# A Helical Minibinder on the Surface of an Acinetobacter Sel1 Repeat Protein

The surface covered by this binder is a mostly helical face of a Sel1 repeat family protein from Acinetobacter. Exposed aromatic rings and leucines lie among asparagines, with charged side chains around the border. A minibinder of 73 residues lays two helices across it.

Target sequence: MRSYQRAQHFEHLSVNSFSSLPYTLTEENPNSHQRNAIWYFLNAALQGYSTAQFKLGMLYLNGQLGLEPNLEKAEMWLNLAANQGHIEASNELSKLYYLIKINA

Starting binder: DPDLDGMTIPELKALFQENFDKAQADMKELEQLDPTSEAFKARRAFLEARLGRKEAFEDRIEDTILRKEAAAQ

Here is the predicted structure of the unmutated complex.
Amino acid sequence: MRSYQRAQHFEHLSVNSFSSLPYTLTEENPNSHQRNAIWYFLNAALQGYSTAQFKLGMLYLNGQLGLEPNLEKAEMWLNLAANQGHIEASNELSKLYYLIKINA
Amino acid sequence: DPDLDGMTIPELKALFQENFDKAQADMKELEQLDPTSEAFKARRAFLEARLGRKEAFEDRIEDTILRKEAAAQ
């Protein structure tokens, strides 16, 4: 759980790093915050926390936090979460299978 | 680099955790360094490069775990 909370912290920083310093060349490094968020989410997901597995699956599904969209990884993480009873993961997995079926 | 395909899922998770713990120390140091300081520019670049190499390794570990999880189904 601590790893998931740290992931959320860095995710929040990556989103807010675009608050303007309009005339300066100083910039937050949003790629560094995105990397940190992904690593903490992945660590929590590997520890078996279904909320983290669901989140990581959604990040791959939507190509968020600098990840390339990856339906295979999204399915795999969502399936792990759904197998633990995560309801939203089950719902998203059903939507994904429907989309795969109609595009086959 | 270790032969990841020859490792079990528990061994891969342990390897991930070991490398994550080392990366966490680097991440915490980067959080403390002033990103605008010329005095720390070289140190920041070194830590970012080391984290980048660890990131690539962790991606390989993740890919291997996911492949083994899928094969077990």

Every structure and binding outcome described here comes from computation rather than experiment. Each variant is made from the template, the best design so far, and compared with it.

## F to I at position 20, K to F at position 28

The binder's F20 rests against target W39, Y40 and N43, while its K28 has no lasting partner. With I and F in their places, the variant seems, in the prediction, to bind far less strongly than the template. No reliable pose emerges. Losing the ring at position 20 is a plausible cause, though the two edits cannot be separated.

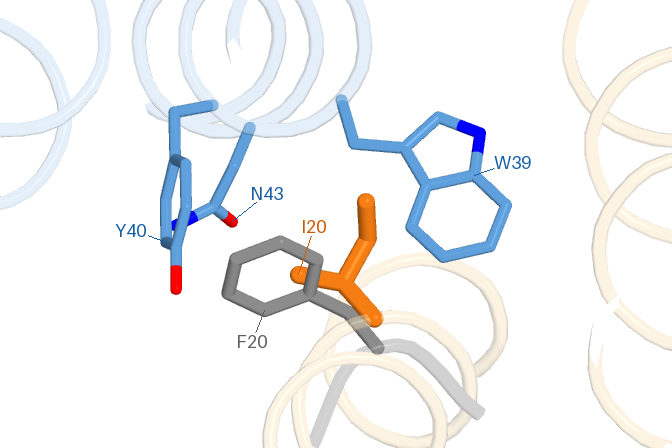
F to I at position 20, with the old side chain gray, the new one orange, and target W39, Y40 and N43 blue. The close-ups each come from a single predicted structure, whose polar contacts are dashed; some don't hold up in repeat predictions, and the text doesn't count them.

## E to Y at position 48

The binder's E48 forms a salt bridge with target R35. Replacing it with Y likely disfavors complex formation, according to the model. The binder's placement becomes uncertain, perhaps because a bulky ring suits this polar site poorly.

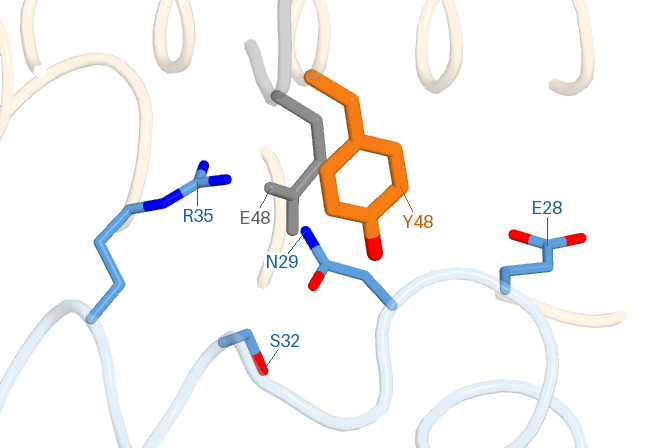
E to Y at position 48, near target E28, S32 and R35.

## K to R at position 28, L to V at position 51

The binder's K28 makes no steady contact, and its L51 leans on target W39. After the edits to R and V, the predicted affinity is lower. R28 finds no partner and V51 still reaches W39, but the bridge from binder E48 to target R35 disappears. The shorter valine may support this region less well.

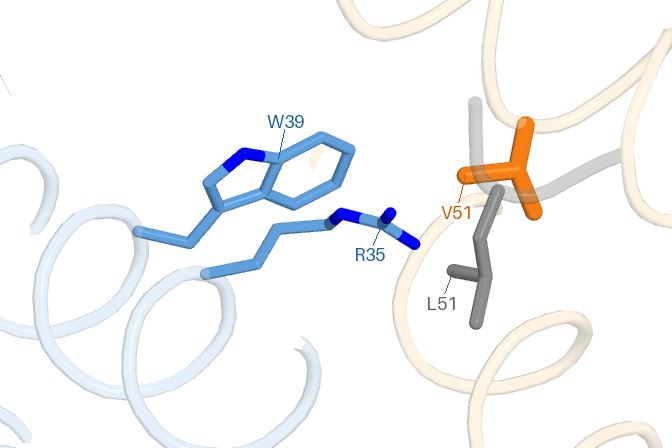
L to V at position 51, beside target R35 and W39.

## F to M at position 20, E to L at position 31

Binder F20 covers target W39, Y40 and N43, and binder E31 lies against target F10. The sequence containing M and L here is predicted to bind far more loosely, and has no dependable pose. Flexible methionine may be a poor substitute for a flat ring, although either edit could be responsible.

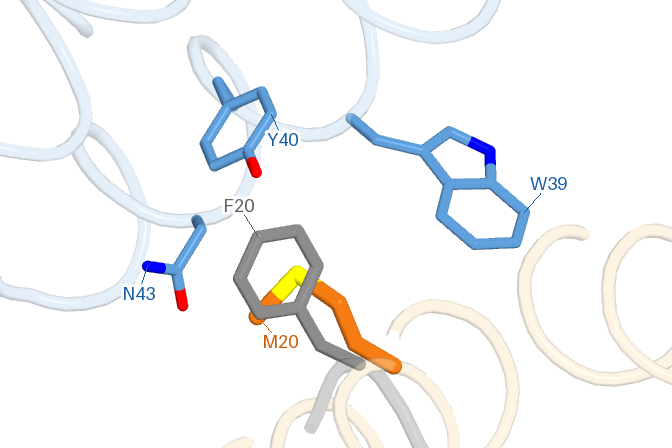
F to M at position 20, laid onto the template's pose, with target W39, Y40 and N43.

## L to A at position 51

The binder's L51 touches the indole-bearing W39 of the target. Swapping in A is expected to leave a much weaker binder. The model cannot place it with confidence. Together with the valine variant, this suggests that the position needs nonpolar bulk.

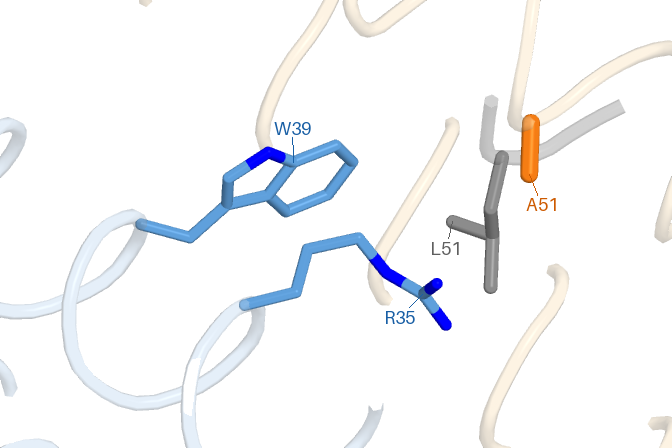
L to A at position 51, beside target R35 and W39.

## F to R at position 16, L to R at position 51, K to T at position 54

Binder F16 sits on target L42, N43 and L46, while binder L51 and K54 flank target W39. Relative to the template, these edits make a far poorer binder in the prediction. No convincing complex forms. Two new charges on largely nonpolar surface are probably costly, but no single edit can be blamed.

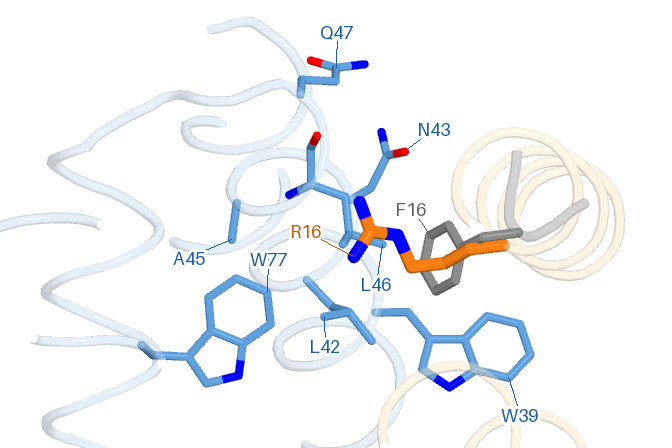
F to R at position 16, laid onto the template's pose, with target L42, N43 and L46.

## N to V at position 19, E to N at position 48, E to V at position 62

The binder's N19 has no regular partner, and its E48 pairs with target R35. Its E62 touches target L42, hydrogen bonds to Y60 and W77, and bridges to K73. It seems from the model that the variant binds more strongly than the template, and all three edits are carried forward.

V19 now meets target W39, N48 hydrogen bonds to R35, and V62 lies on L42 and W77. Binder F16 also reaches W39, and binder E69 reaches target L80. Added nonpolar contact may outweigh the lost salt bridges, since valine is cheaper to remove from water than glutamate. The credit belongs to the set.

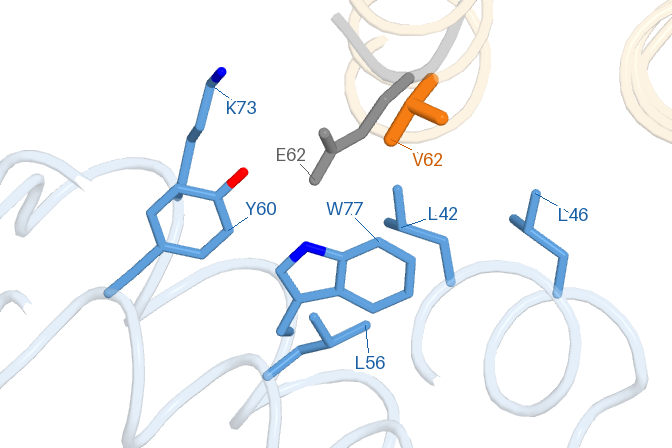
E to V at position 62, among target L42, Y60, K73 and W77.

## A to E at position 23, L to S at position 66

Binder A23 sits against target W39, and binder L66 covers target M76 and W77. Introducing E and S is predicted to disfavor complex formation heavily. The pose is unresolved. Glutamate may crowd W39 and serine may leave a nonpolar patch bare; either could account for the loss.

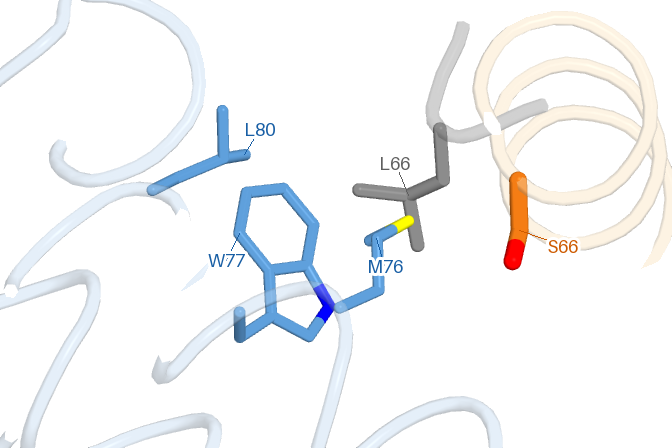
L to S at position 66, with target M76, W77 and L80.

## F to S at position 20

The binder's F20 spans target W39, Y40 and N43. After the edit to S, the computed affinity is far lower. S20 holds no steady contact, and binder F16 loses W39 and N43. New contacts elsewhere, including a hydrogen bond from binder Q17 to target N43, apparently cannot replace the ring.

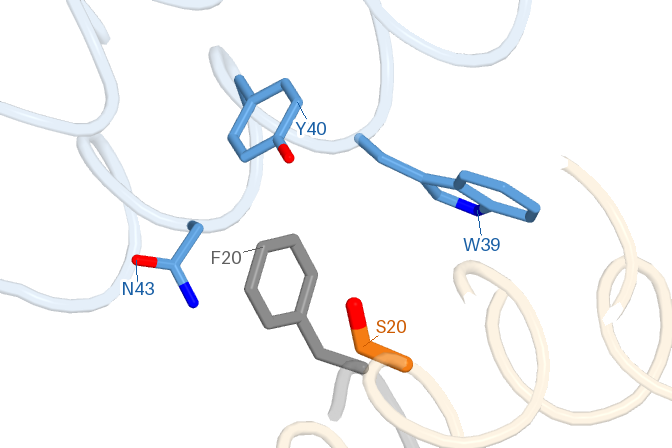
F to S at position 20, facing target W39, Y40 and N43.

## E to Q at position 31

In this template, binder E31 hydrogen bonds to target N36. The sequence containing Q is modelled as binding far more loosely. Q31 only grazes target S32 and N36, and binder A23 loses target W39. The helix may shift, but these contacts do not fully explain so large an effect.

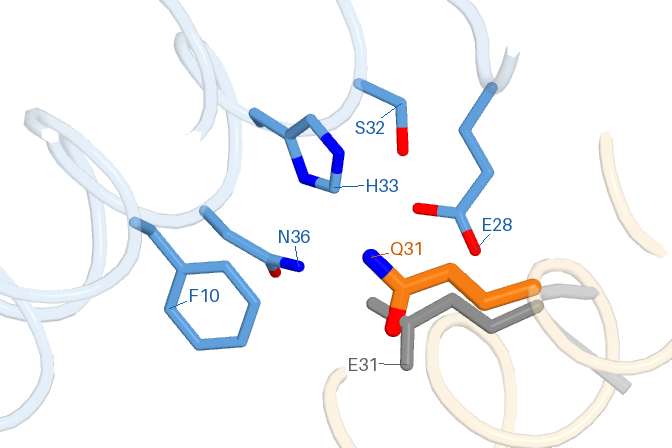
E to Q at position 31, near target F10, S32 and N36.

## Q to D at position 24

Binder Q24 lies against target Y40 and hydrogen bonds to it. Swapping in D is predicted to leave a stronger binder, and this variant becomes the template. D24 keeps both interactions and adds a salt bridge to target R6, which binder K28 and E31 now also engage. Binder L51 regains target W39, while F16 loses it and binder N48 releases target R35. A shorter side chain may fit better beside Y40; how much the charge adds is uncertain.

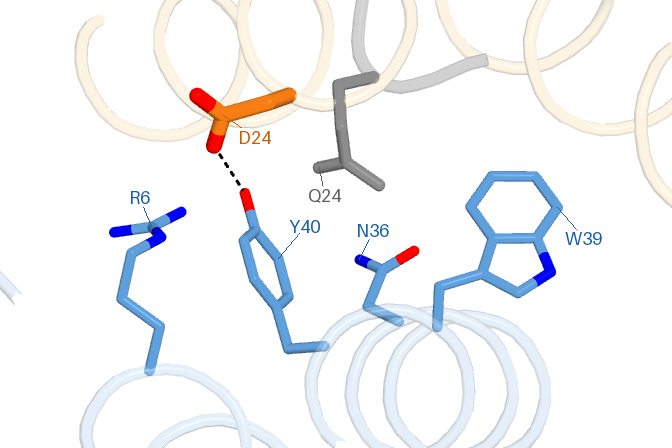
Q to D at position 24, with target R6 and Y40.

## D to S at position 24

The binder's D24 engages target R6 and Y40. Relative to the template, S makes an about equivalent binder in the prediction, and D stays. S24 merely brushes Y40, so the salt bridge appears dispensable. Other contacts may compensate: binder F16 and V19 pick up target W39 as L51 leaves it, and binder N48 returns to target R35.

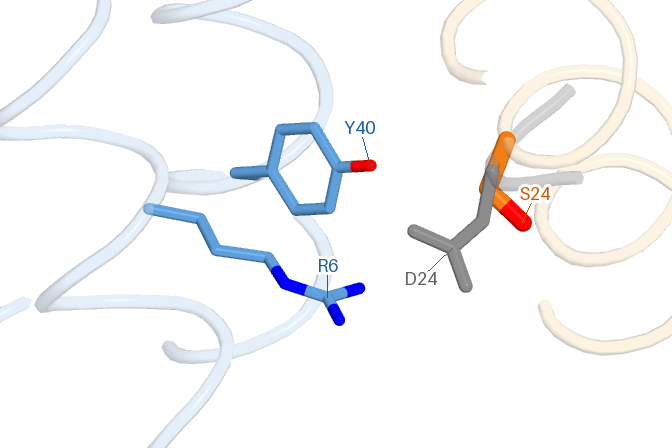
D to S at position 24, with target R6 and Y40.

## F to Y at position 20

This edit adds a hydroxyl to the binder ring that contacts target W39, Y40 and N43. The variant seems, by computation, to bind far less strongly than the template. It has no trustworthy pose. The site probably lacks either room or a hydrogen bonding partner for the hydroxyl, so being aromatic is not enough.

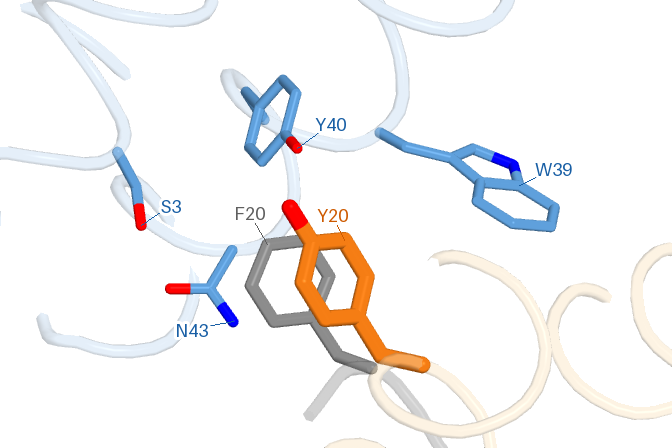
F to Y at position 20, among target S3, W39, Y40 and N43.

## K to M at position 28

Binder K28 now lies along target R6. Changing it to M likely leaves predicted complex formation unaffected, and K is retained. M28 only skims target R2 and R6, which suggests that this peripheral contact contributes little.

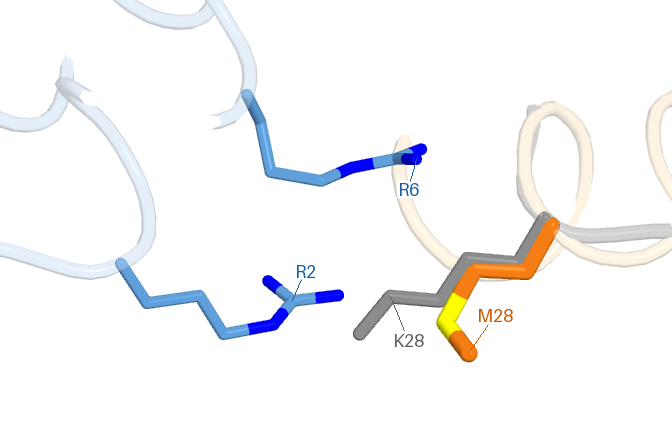
K to M at position 28, near target R2 and R6.

## K to Y at position 54, E to R at position 58

The binder's K54 hardly reaches target W39, while its E58 rests on that residue. After the edits to Y and R, the predicted affinity is higher, and both enter the template.

Y54 lies against W39, and R58 stretches over W39 and target L42. Binder V19, T36 and N48 gain target W39, L25 and R35 respectively, while binder D24 and K28 lose R6 and L51 loses W39. A ring and a long arginine plausibly enclose the tryptophan more fully, though their separate shares are unknown.

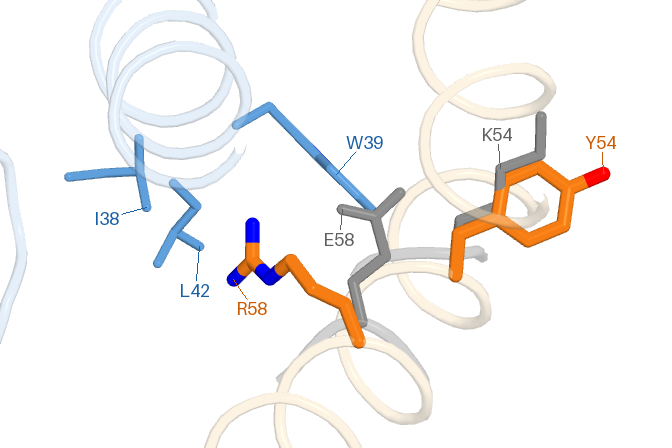
K to Y at position 54 and E to R at position 58, with target I38, W39 and L42.

## K to R at position 41, E to D at position 55

Binder K41 has no stable contact, and binder E55 adjoins target R35 and W39. The sequence containing R and D is predicted to bind with about unchanged tightness, so the template stands. R41 remains unpaired, while D55 touches R35 and hydrogen bonds to W39. That bond may offset the contacts lost by binder V19 and T36.

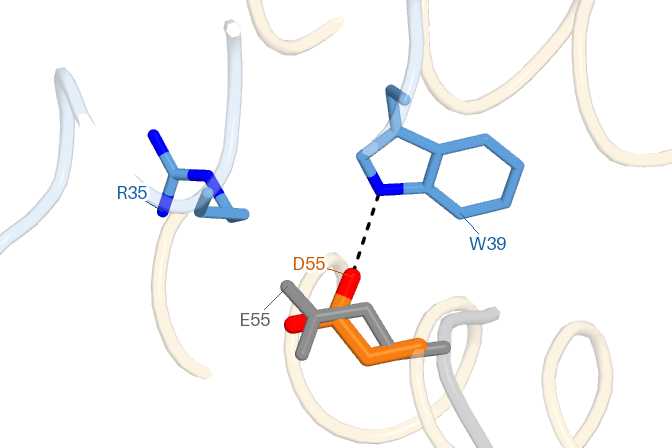
E to D at position 55, beside target R35 and W39.

## F to V at position 16

The binder's F16 contacts target L42, N43 and L46. Swapping in V is expected to leave a roughly equally good binder, and F is kept. V16 holds only L46, which binder I65 no longer touches. A large ring appears unnecessary here.

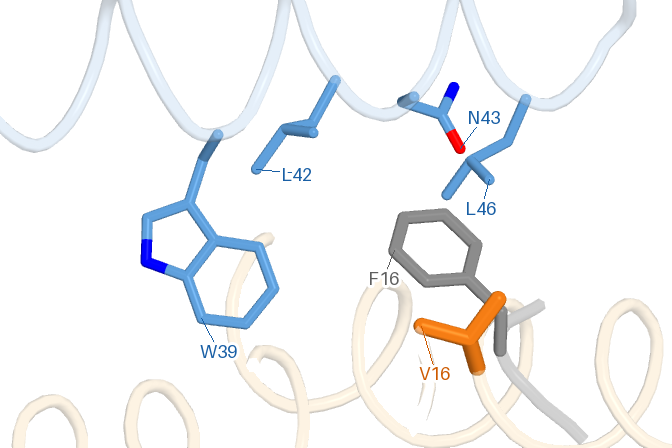
F to V at position 16, with target L42, N43 and L46.

## F to H at position 16

The same binder F16, on target L42, N43 and L46, becomes H. Relative to the template, this makes a comparable binder in the model, and it is not adopted. H16 retains N43 and L46, suggesting that the site tolerates some polarity as well as a change in size.

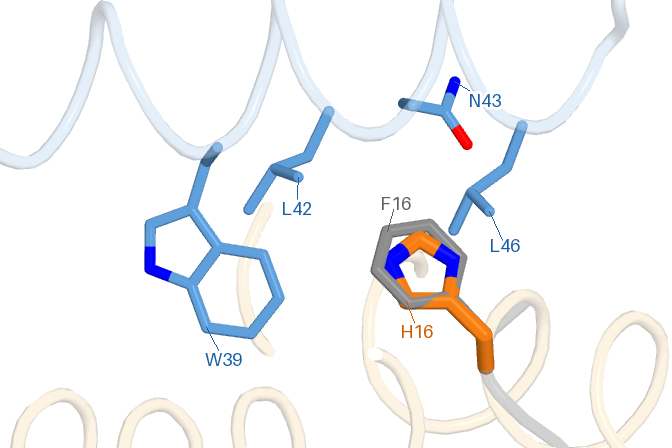
F to H at position 16, with target L42, N43 and L46.

## E to F at position 31, K to M at position 41, R to K at position 44

Binder E31 bridges to target R6 and touches F10. Binder K41 is unengaged, and its neighbor R44 pairs with target E28. It seems from the prediction that the variant binds about as strongly as the template, which is retained.

F31 meets target F10, E28 and H33, M41 stays unpaired, and K44 just grazes target T26 and E27. Binder F40 also gains E27. The new packing may balance the lost salt bridges.

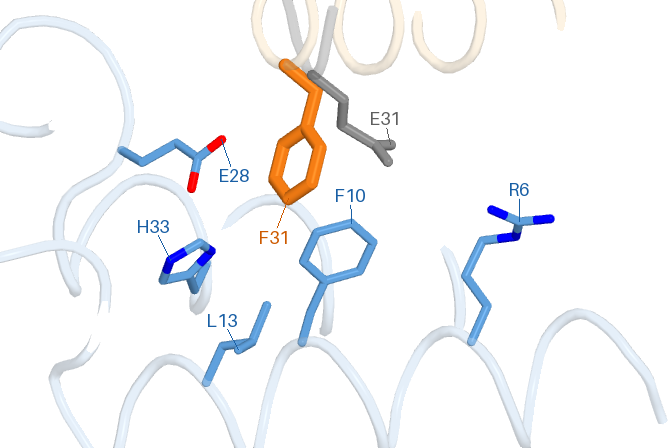
E to F at position 31, among target R6, F10, E28 and H33.

## The resulting design and the target's preferences

The best design overall is the template completed by the edits at positions 54 and 58. It differs from the start by V19, D24, N48, Y54, R58 and V62, and is predicted to bind far better, with a confidently modelled interface.

Final binder: DPDLDGMTIPELKALFQEVFDKADADMKELEQLDPTSEAFKARRAFLNARLGRYEAFRDRIVDTILRKEAAAQ

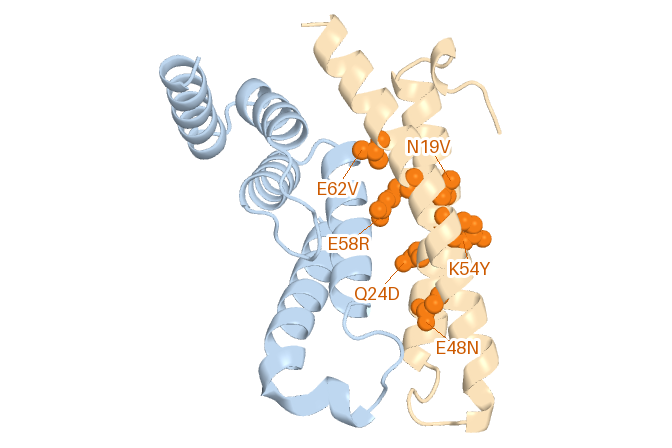
The final complex, with the target pale blue, the binder pale orange, and side chains that differ from the start as orange spheres.

The predictions favor a binder that surrounds target W39 and its neighbors. The clearest preference is for F at binder position 20, where S and Y each cost heavily, as do combinations containing I or M. Around it, the favored binder has a small A23, a nonpolar V19, a full-sized L51, and Y54 paired with R58. Farther along, nonpolar V62 and L66 cover target L42, M76 and W77. Several of these choices are supported only as parts of combined edits.

At the border, the predictions favor short polar side chains: D or S at binder position 24 beside target Y40, and N at position 48 beside target R35. Binder positions 16, 28, 41 and 55 tolerate some variation. Position 31 calls for care, since Q is very costly in one template while F, with accompanying edits, is tolerated in another. The predictions argue against altering binder F20, shortening L51 or placing a bulky ring at position 48, and, less certainly, against introducing charge at positions 16, 23 and 51 or stripping the nonpolar bulk from position 66.